Interviewer: How does a small protein grip a surface where arginines and acidic side chains crowd around a greasy patch of phenylalanine and valine? That is the problem at this site on the bacterial sensory transduction protein regX3.

The target sequence is: MRAVLRRMRPGAASGGDGVIRSGALEIDTAARSVMLNQRRCSLTSLQFDLLVALARNAGRVLNREQIWQSVRGESYDSFDRAIDVHIGRIRQAIEDDPQAPQRIITVRGVGYVFSALPHA

The starting minibinder is: MEEFVKRAKEAFKEAYKEGPEVGKRVARRAMERMRREFLDDPNITREEEYLYDRLMGEFYDFVMDYLNQ

Backbone model:
Amino acid sequence: MRAVLRRMRPGAASGGDGVIRSGALEIDTAARSVMLNQRRCSLTSLQFDLLVALARNAGRVLNREQIWQSVRGESYDSFDRAIDVHIGRIRQAIEDDPQAPQRIITVRGVGYVFSALPHA
Amino acid sequence: MEEFVKRAKEAFKEAYKEGPEVGKRVARRAMERMRREFLDDPNITREEEYLYDRLMGEFYDFVMDYLNQ
């Protein structure tokens, strides 16, 4: 699915609006902006890229190496591999309640998953 | 887990005196141990997971302040 979506969706990135939508969350990959309930969320460039990687793989559990490899070719510092730290901060920005996350779910001992169907 | 982070900060500071790479290695090991002992605990509560998120961020910021000097 992931490889097919990347390869079979070049038109979606270039021909579509390039926006990933999940309920009230909108991730604009071209503008590099995140809106929740039409309010702008503040994320670092690394956090934005990590969020995009998770959202593009909605429903698929990604381990920490997979998450990191999704942003590896960028100019991020090597110590930035602290995935758990960045997930926590993304949650602060995009969860309705970061103490009860519903968008980015920890899969204990494995990694993280972006929920494919956030509950309304 | 707060006591763990306090001791991790102290260990990082001592390791950093030997150089940034020694400090980084100690910090990574502390973060891996904190994950194993707290986040991966099958009995962790939602409140404890949130505290984990906060304390990992606090420790990360502490380390980055040293590394960015």
């Amino acid at each position: 699915m992931r490889a097919v979506l990347r390869r079979m969706r070049p038109g979606a990135a270039s021909g579509g609006d390039g926006v990933i939508r999940s309920g009230a969350l909108e991730i604009d990959t071209a503008a590099r902006s995140v809106m929740l309930n039409q309010r702008r969320c503040s994320l670092t460039s690394l956090q934005f890229d990590l969020l995009v990687a998770l959202a593009r793989n909605a429903g698929r559990v990604l381990n920490r190496e997979q998450i990191w490899q999704s942003v590896r070719g960028e100019s991020y510092d090597s110590f930035d591999r602290a995935i758990d730290v960045h997930i926590g901060r993304i949650r602060q920005a995009i969860e309705d309640d970061p103490q009860a996350p519903q968008r980015i779910i920890t899969v204990r001992g494995v990694g993280y998953v972006f929920s494919a169907l956030p509950h309304a | 887990m707060e006591e763990f982070v306090k001791r991790a900060k102290e260990a990082f500071k001592e390791a950093y005196k030997e150089g940034p790479e020694v400090g980084k290695r100690v910090a990574r090991r502390a973060m891996e141990r904190m994950r194993r002992e707290f986040l991966d605990d099958p009995n962790i509560t939602r409140e404890e997971e949130y505290l984990y998120d906060r304390l990992m961020g606090e420790f990360y910021d502490f380390v980055m302040d040293y590394l960015n000097q």

Designer: It has to cover the nonpolar patch while accommodating the charges around it. Every structure and binding effect here is a computational prediction, with no experimental measurement behind it.

Interviewer: Each step makes replacements in the binder, working from the best design so far. Would you call arginine 35 to tyrosine a stronger or weaker binder?

Designer: Arg35, in helix 2, lies against the target's Arg64, positive beside positive. The prediction is much weaker. No reliable bound arrangement emerges, so contacts cannot explain it, though the ring may be hard to fit.

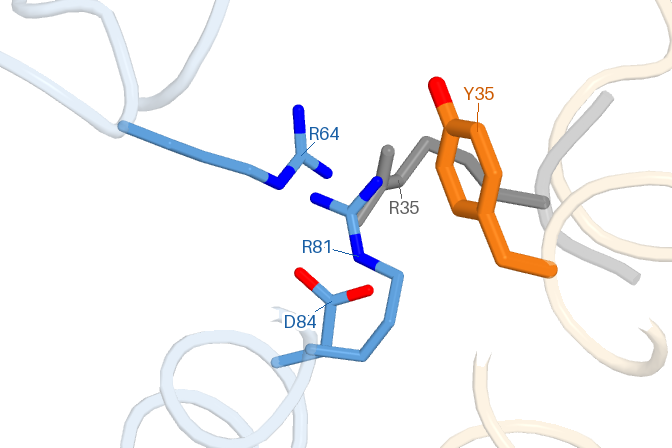
Arginine 35 to tyrosine, with the old side chain gray, the new one orange, and target Arg64, Arg81 and Asp84 blue. In every panel, a dashed line is a polar contact in that particular model; the text follows the consensus of the predictions, so the two can differ.

Interviewer: If arginine 35 to glycine is the only difference, removing that same neighbor of target Arg64, does binding remain the same?

Designer: No, predicted binding increases, and glycine is carried forward. Gly35 only grazes target Arg81, but the binder's Met31 now rests against that arginine and its Asp40 forms a salt bridge with it. Meanwhile, binder Glu32 nears the like-charged target Asp80, and binder Met64 eases off target Phe79. Removing bulk and repulsion probably lets helix 2 settle better.

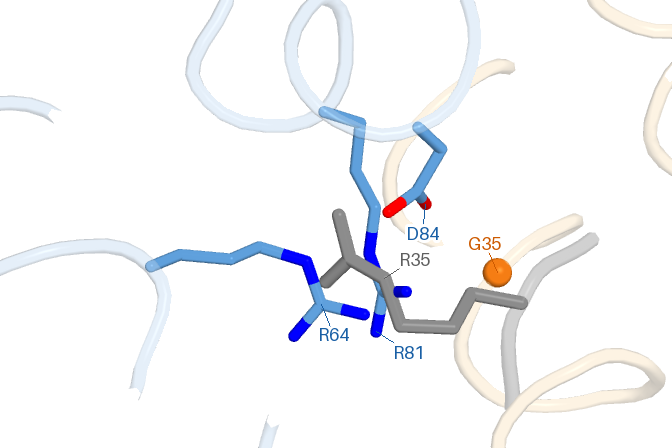
Arginine 35 to glycine, with target Arg64, Arg81 and Asp84.

Interviewer: Suppose the design acquires methionine 56 to leucine. Which way does binding move?

Designer: Met56, in helix 3, touches target Val85. Predicted binding stays about flat, so methionine remains. Leucine keeps that contact and also meets target Asp84, suggesting that another nonpolar side chain of similar size serves comparably.

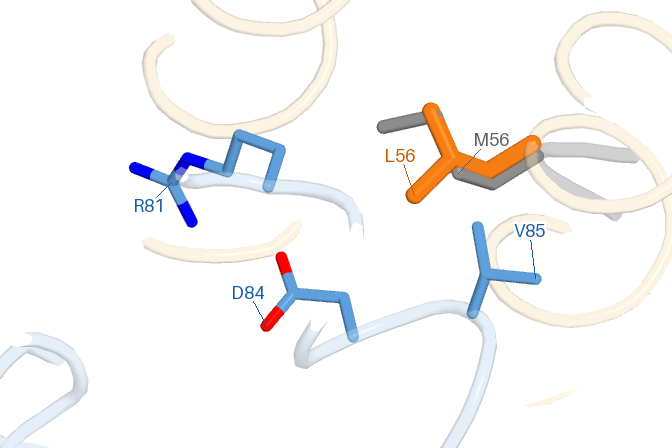
Methionine 56 to leucine, with target Arg81, Asp84 and Val85.

Interviewer: Do aspartate 61 to threonine and leucine 67 to phenylalanine together cost us anything?

Designer: Both are in helix 3, where Asp61 pairs with target Arg89 and Leu67 leans on target Phe79. Yes, much predicted binding is lost. The model finds no dependable placement. The missing charge or the larger ring could be responsible, and this step cannot separate them.

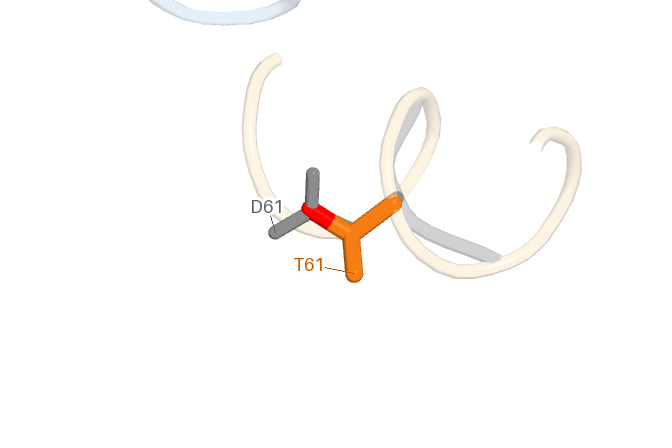
Aspartate 61 to threonine, with the old binder overlaid on the new pose and no target residue near enough to draw.

Interviewer: Does methionine 56 to histidine, at the contact with target Val85, make the binder less effective?

Designer: Yes, far less effective in the prediction. His56 touches target Arg81 and Asp84 instead of Val85, and binder Gly57 loses its backbone hydrogen bond to target Arg89. A polar ring seems a poor substitute for nonpolar cover over the valine.

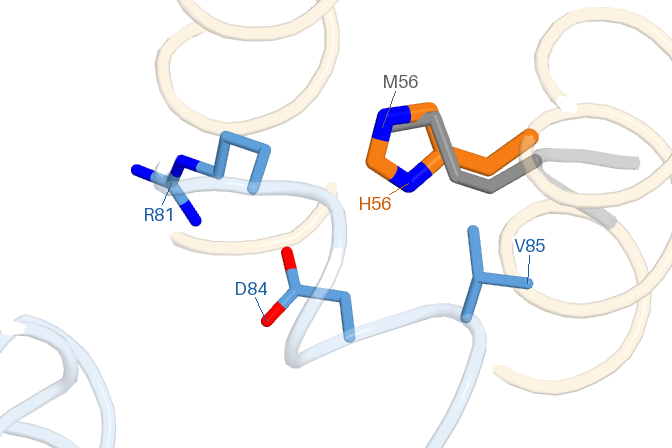
Methionine 56 to histidine, with target Arg81, Asp84 and Val85.

Interviewer: Take methionine 56 to arginine with methionine 64 to leucine. Stronger or weaker?

Designer: Met56 covers target Val85, while Met64, further along helix 3, now only brushes target Phe79. Much weaker is the prediction, with no trustworthy complex to inspect. A positive charge near target Arg81 is a plausible cause, consistent with position 56 preferring nonpolar residues, but Leu64 may contribute.

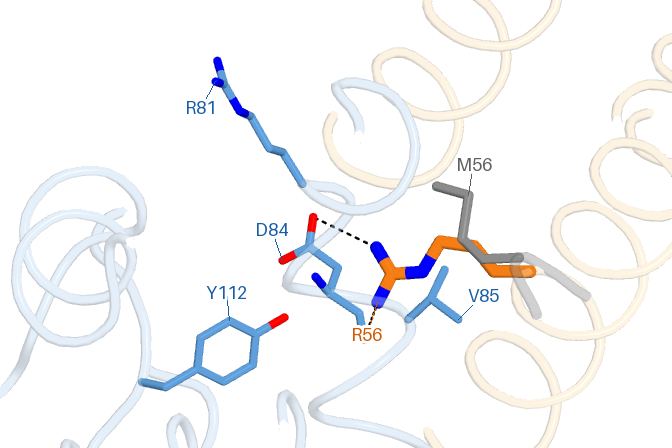
Methionine 56 to arginine, with target Arg81, Asp84, Val85 and Tyr112.

Interviewer: With glutamate 32 to asparagine and isoleucine 44 to leucine, does binding stay the same?

Designer: Glu32, in helix 2, sits near the negative target Asp80. Ile44, in the following loop, holds target Arg108 through packing and a backbone hydrogen bond. Predicted binding increases, and both replacements join Gly35. Asn32 lightly touches target Arg81, and Leu44 keeps the loop's contacts. Less repulsion or a better loop fit could explain the gain.

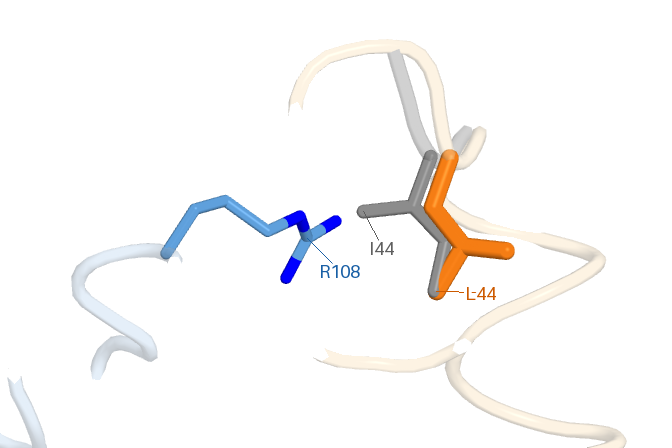
Isoleucine 44 to leucine, with target Arg108.

Interviewer: Where does binding go with tyrosine 50 to histidine and glycine 57 to tryptophan?

Designer: In helix 3, Tyr50 lies against target Pro98 and Gln99, and Gly57's backbone bonds to target Arg89. Sharply downward, the model predicts. His50 touches Gln99 and hydrogen bonds to its backbone but leaves Pro98. Trp57 meets target Val85, Arg89 and Gln92, without the backbone bond. Binder Arg46 and Asp53 also lose target Ala100 and Gly88, respectively. The bulky tryptophan may prop the helix away, although its effect is not isolated.

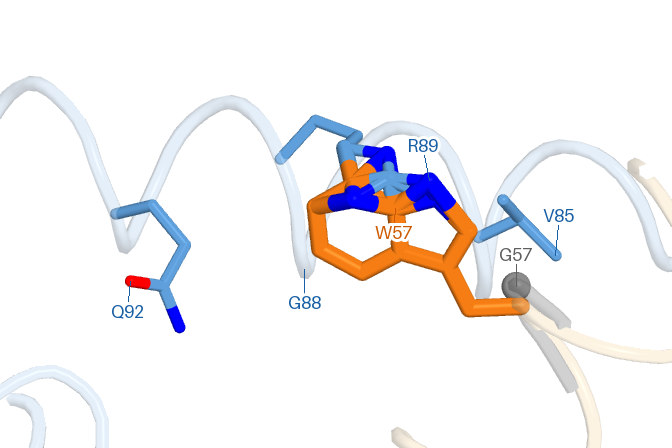
Glycine 57 to tryptophan, with target Val85, Gly88, Arg89 and Gln92.

Interviewer: Is there a cost to leucine 39 to glutamine with tyrosine 50 to glutamine?

Designer: Leu39, in helix 2, contacts target Thr106, and Tyr50 covers target Pro98 and Gln99. Yes, predicted binding drops. Gln39 hydrogen bonds to target Arg64 and Tyr112 and makes a backbone bond with Arg108, while Gln50 retains only Gln99. However, binder Leu44 loses its bond to target Arg108, and binder Glu49 its links to target Arg91 and Thr106. The new bonds apparently do not repay those lost.

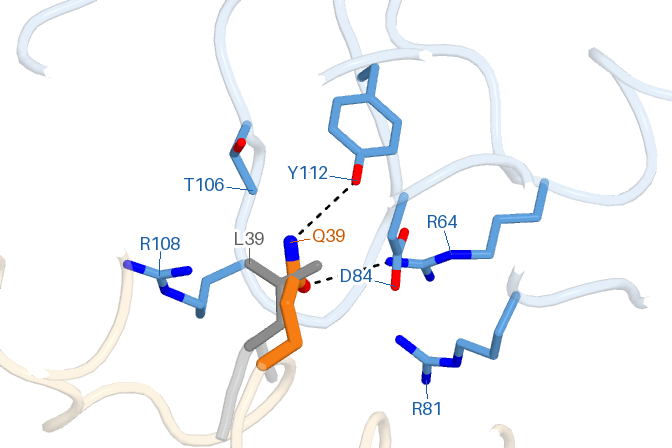
Leucine 39 to glutamine, with target Arg64, Arg81, Asp84, Thr106, Arg108 and Tyr112.

Interviewer: Do aspartate 40 to glutamate and aspartate 53 to tyrosine leave the binder less effective?

Designer: Asp40, ending helix 2, pairs with target Arg81 and touches Gly109. Asp53, in helix 3, pairs with target Arg91 and touches Gly88. No, it is predicted to be more effective, and both are kept. Glu40 bridges target Arg64 and Arg81. Tyr53 lies across target Asp84, Gly88, Arg91 and Tyr112 and hydrogen bonds to Thr106 and Tyr112, though binder Glu49 gives up its salt bridge to Arg91. The acid's longer reach and the ring's broad coverage may both help.

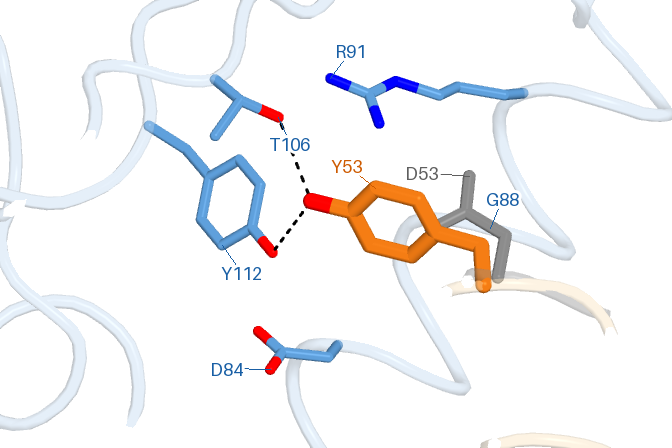
Aspartate 53 to tyrosine, with target Asp84, Gly88, Arg91, Thr106 and Tyr112.

Interviewer: Is the binder stronger or weaker with aspartate 41 to proline and glutamate 49 to aspartate?

Designer: Asp41, in the loop, has a backbone bond to target Arg108. Glu49, in helix 3, pairs with that arginine and hydrogen bonds to target Thr106. Neither; predicted binding is comparable, and the pair is not adopted. Asp49 keeps only the salt bridge and Pro41 skims Arg108. Binder Leu39 gains a backbone bond to Arg108 as binder Leu44 loses one, which may partly compensate.

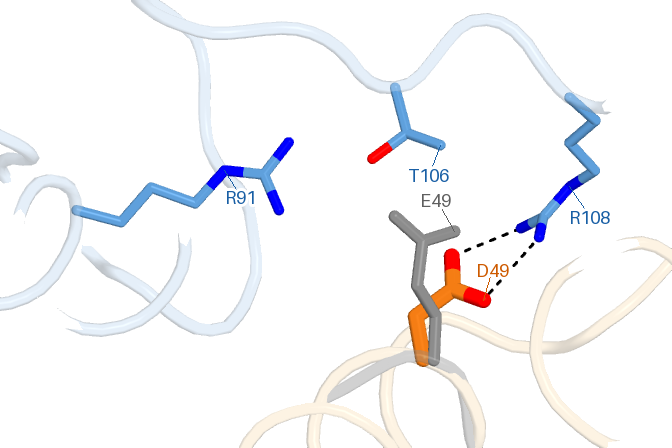
Glutamate 49 to aspartate, with target Arg91, Thr106 and Arg108.

Interviewer: Would binding be unchanged by methionine 31 to arginine and tyrosine 60 to phenylalanine?

Designer: Met31, in helix 2, contacts target Phe79 and Arg81. Tyr60, in helix 3, touches target Asp77, Phe79, Ala82 and Val85, hydrogen bonding to Asp77. No, predicted binding falls steeply. Arg31 makes only glancing contacts, Phe60 retains just Val85, and binder Leu67 leaves Phe79. Adding a charge and removing a hydroxyl may together unsettle this largely nonpolar cluster.

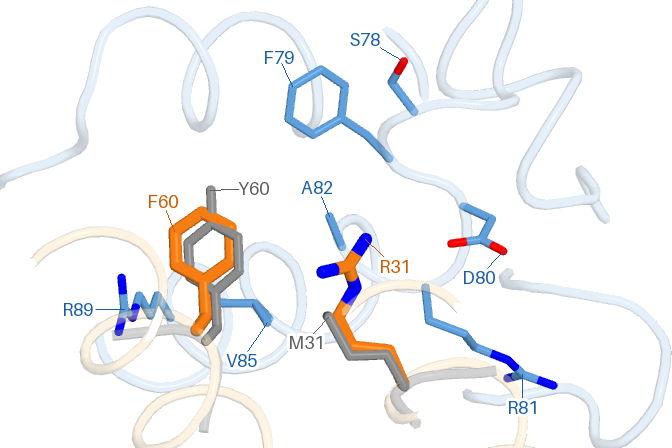
Tyrosine 60 to phenylalanine and methionine 31 to arginine, with target residues including Phe79, Arg81, Ala82 and Val85.

Interviewer: If the best design so far acquires asparagine 32 to glutamate and arginine 46 to proline, which way does binding move?

Designer: Asn32 brushes target Arg81, and Arg46, early in helix 3, rests on target Gln99 and Ala100. Probably nowhere; the prediction is about level, and neither is kept. Glu32 pairs with Arg81 but also neighbors target Asp80, so attraction and repulsion may cancel. Pro46 has no lasting contact with the target.

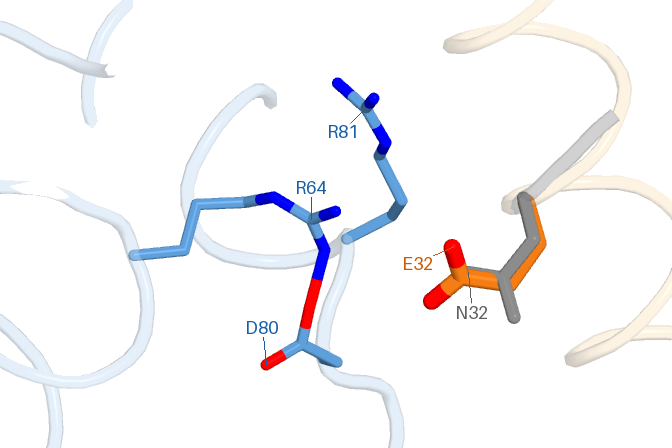
Asparagine 32 to glutamate, with target Arg64, Asp80 and Arg81.

Interviewer: Does arginine 46 to proline alone, at that contact with target Gln99 and Ala100, cost anything?

Designer: No evident cost; predicted binding holds, and Arg46 stays. Proline again gives up those contacts, while binder Tyr60 picks up target His86. Arg46 therefore looks dispensable, and comparison with the previous step suggests that asparagine and glutamate at binder position 32 differ little in this setting.

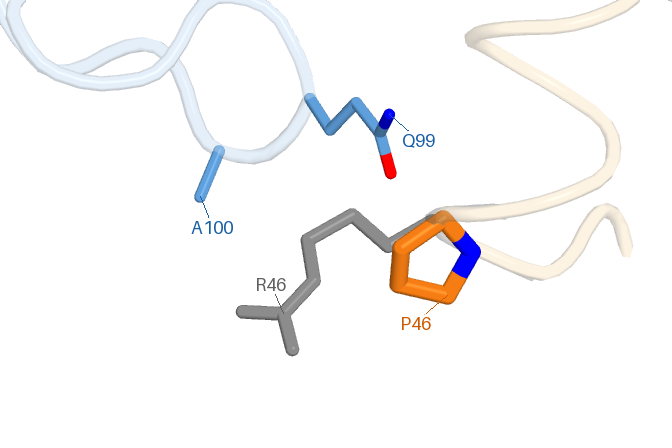
Arginine 46 to proline, with target Gln99 and Ala100.

Interviewer: Do glycine 35 to leucine and tyrosine 53 to aspartate make it less effective?

Designer: Gly35 scarcely reaches target Arg81, whereas Tyr53 spans target Asp84, Gly88 and Arg91 and bonds to Thr106 and Tyr112. Yes, predicted binding is far poorer, and no convincing docked arrangement appears. Restoring bulk at 35 and removing the ring at 53 could each hurt.

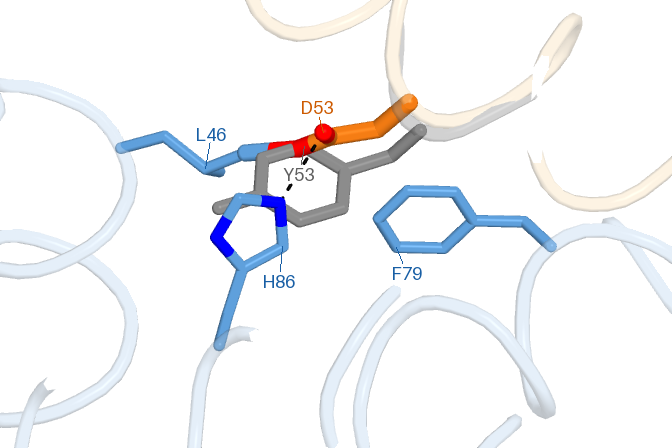
Tyrosine 53 to aspartate, with the old binder overlaid on the new pose and target Leu46, Phe79 and His86.

Interviewer: How about leucine 39 to glutamate with valine 63 to arginine: stronger or weaker?

Designer: Leu39 touches target Thr106, and Val63, in helix 3, touches target Phe79. Much weaker, by prediction. Glu39 pairs with target Arg64 and Arg81, but binder Glu40 loses Arg81. Arg63 finds no stable partner, and binder Ala27 and Met31 also come off Phe79. The acids may compete for the same arginine while the new positive charge disrupts the nonpolar cluster.

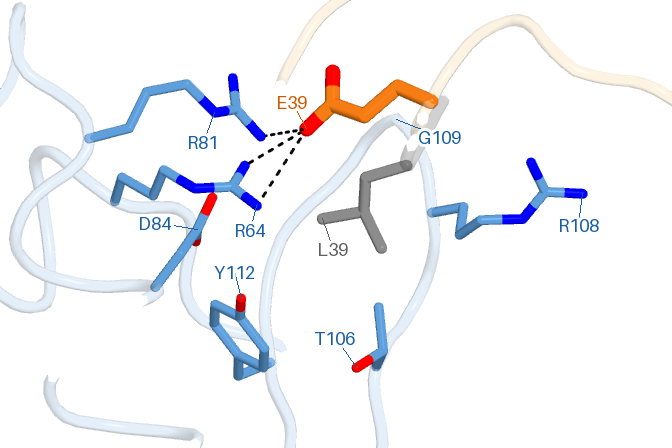
Leucine 39 to glutamate, with target residues including Arg64, Arg81, Thr106 and Arg108.

Interviewer: If methionine 31 to glutamine is the only difference, does binding remain the same?

Designer: Met31 lies against target Phe79 and Arg81. No, predicted binding decreases. Gln31 merely grazes target Arg81 and Val85, and binder Tyr60 loses target Ala82. Since glutamine is similar in length, methionine's nonpolar character is probably what matters.

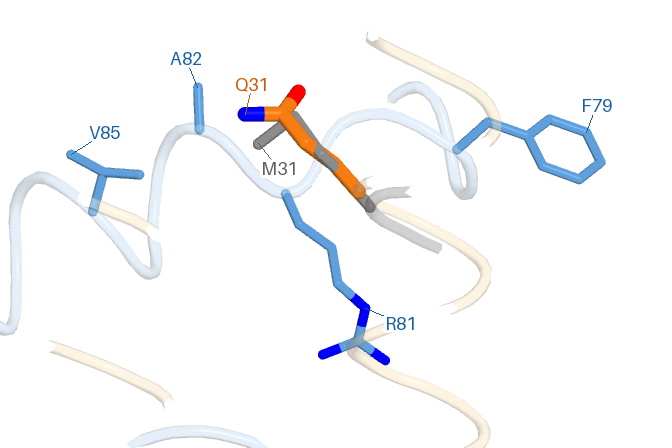
Methionine 31 to glutamine, with target Phe79, Arg81, Ala82 and Val85.

Interviewer: Which design is best overall?

Designer: The one carrying Asn32, Gly35, Glu40, Leu44 and Tyr53. It is predicted to bind far better than the start, with a confidently modelled interface.

Its sequence is: MEEFVKRAKEAFKEAYKEGPEVGKRVARRAMNRMGREFLEDPNLTREEEYLYYRLMGEFYDFVMDYLNQ

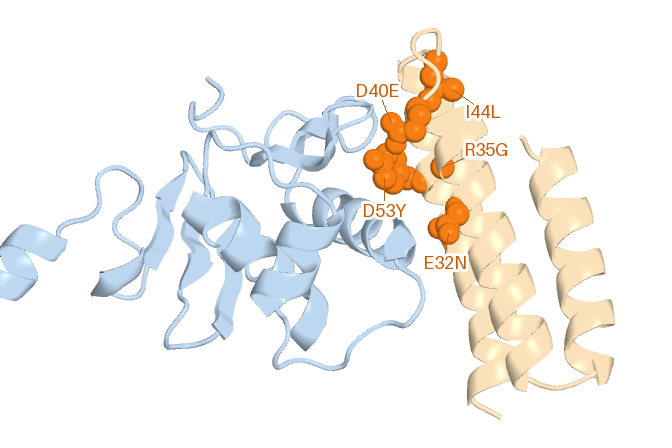
The final complex, with the target pale blue, the binder pale orange, and side chains that differ from the start as orange spheres.

Interviewer: What does this target want from a binder?

Designer: The predictions favor a largely nonpolar cradle for target Phe79, including binder Ala27, Met31, Tyr60, Val63 and Leu67, with methionine or leucine at 56 over target Val85. They favor binder acids at 40, 49 and 61 facing the target's arginines, and a loop whose backbone bonds to target Arg108. Glycine is preferred at binder position 35, and Tyr53 is favored in combination with Glu40.

They argue against bulk at binder position 35 and polar or charged residues at 31 and 56. From paired replacements, and so less certainly, they also discourage a large ring at 57, a charge at 63, and new polar contacts at 39 that come at the expense of existing ones.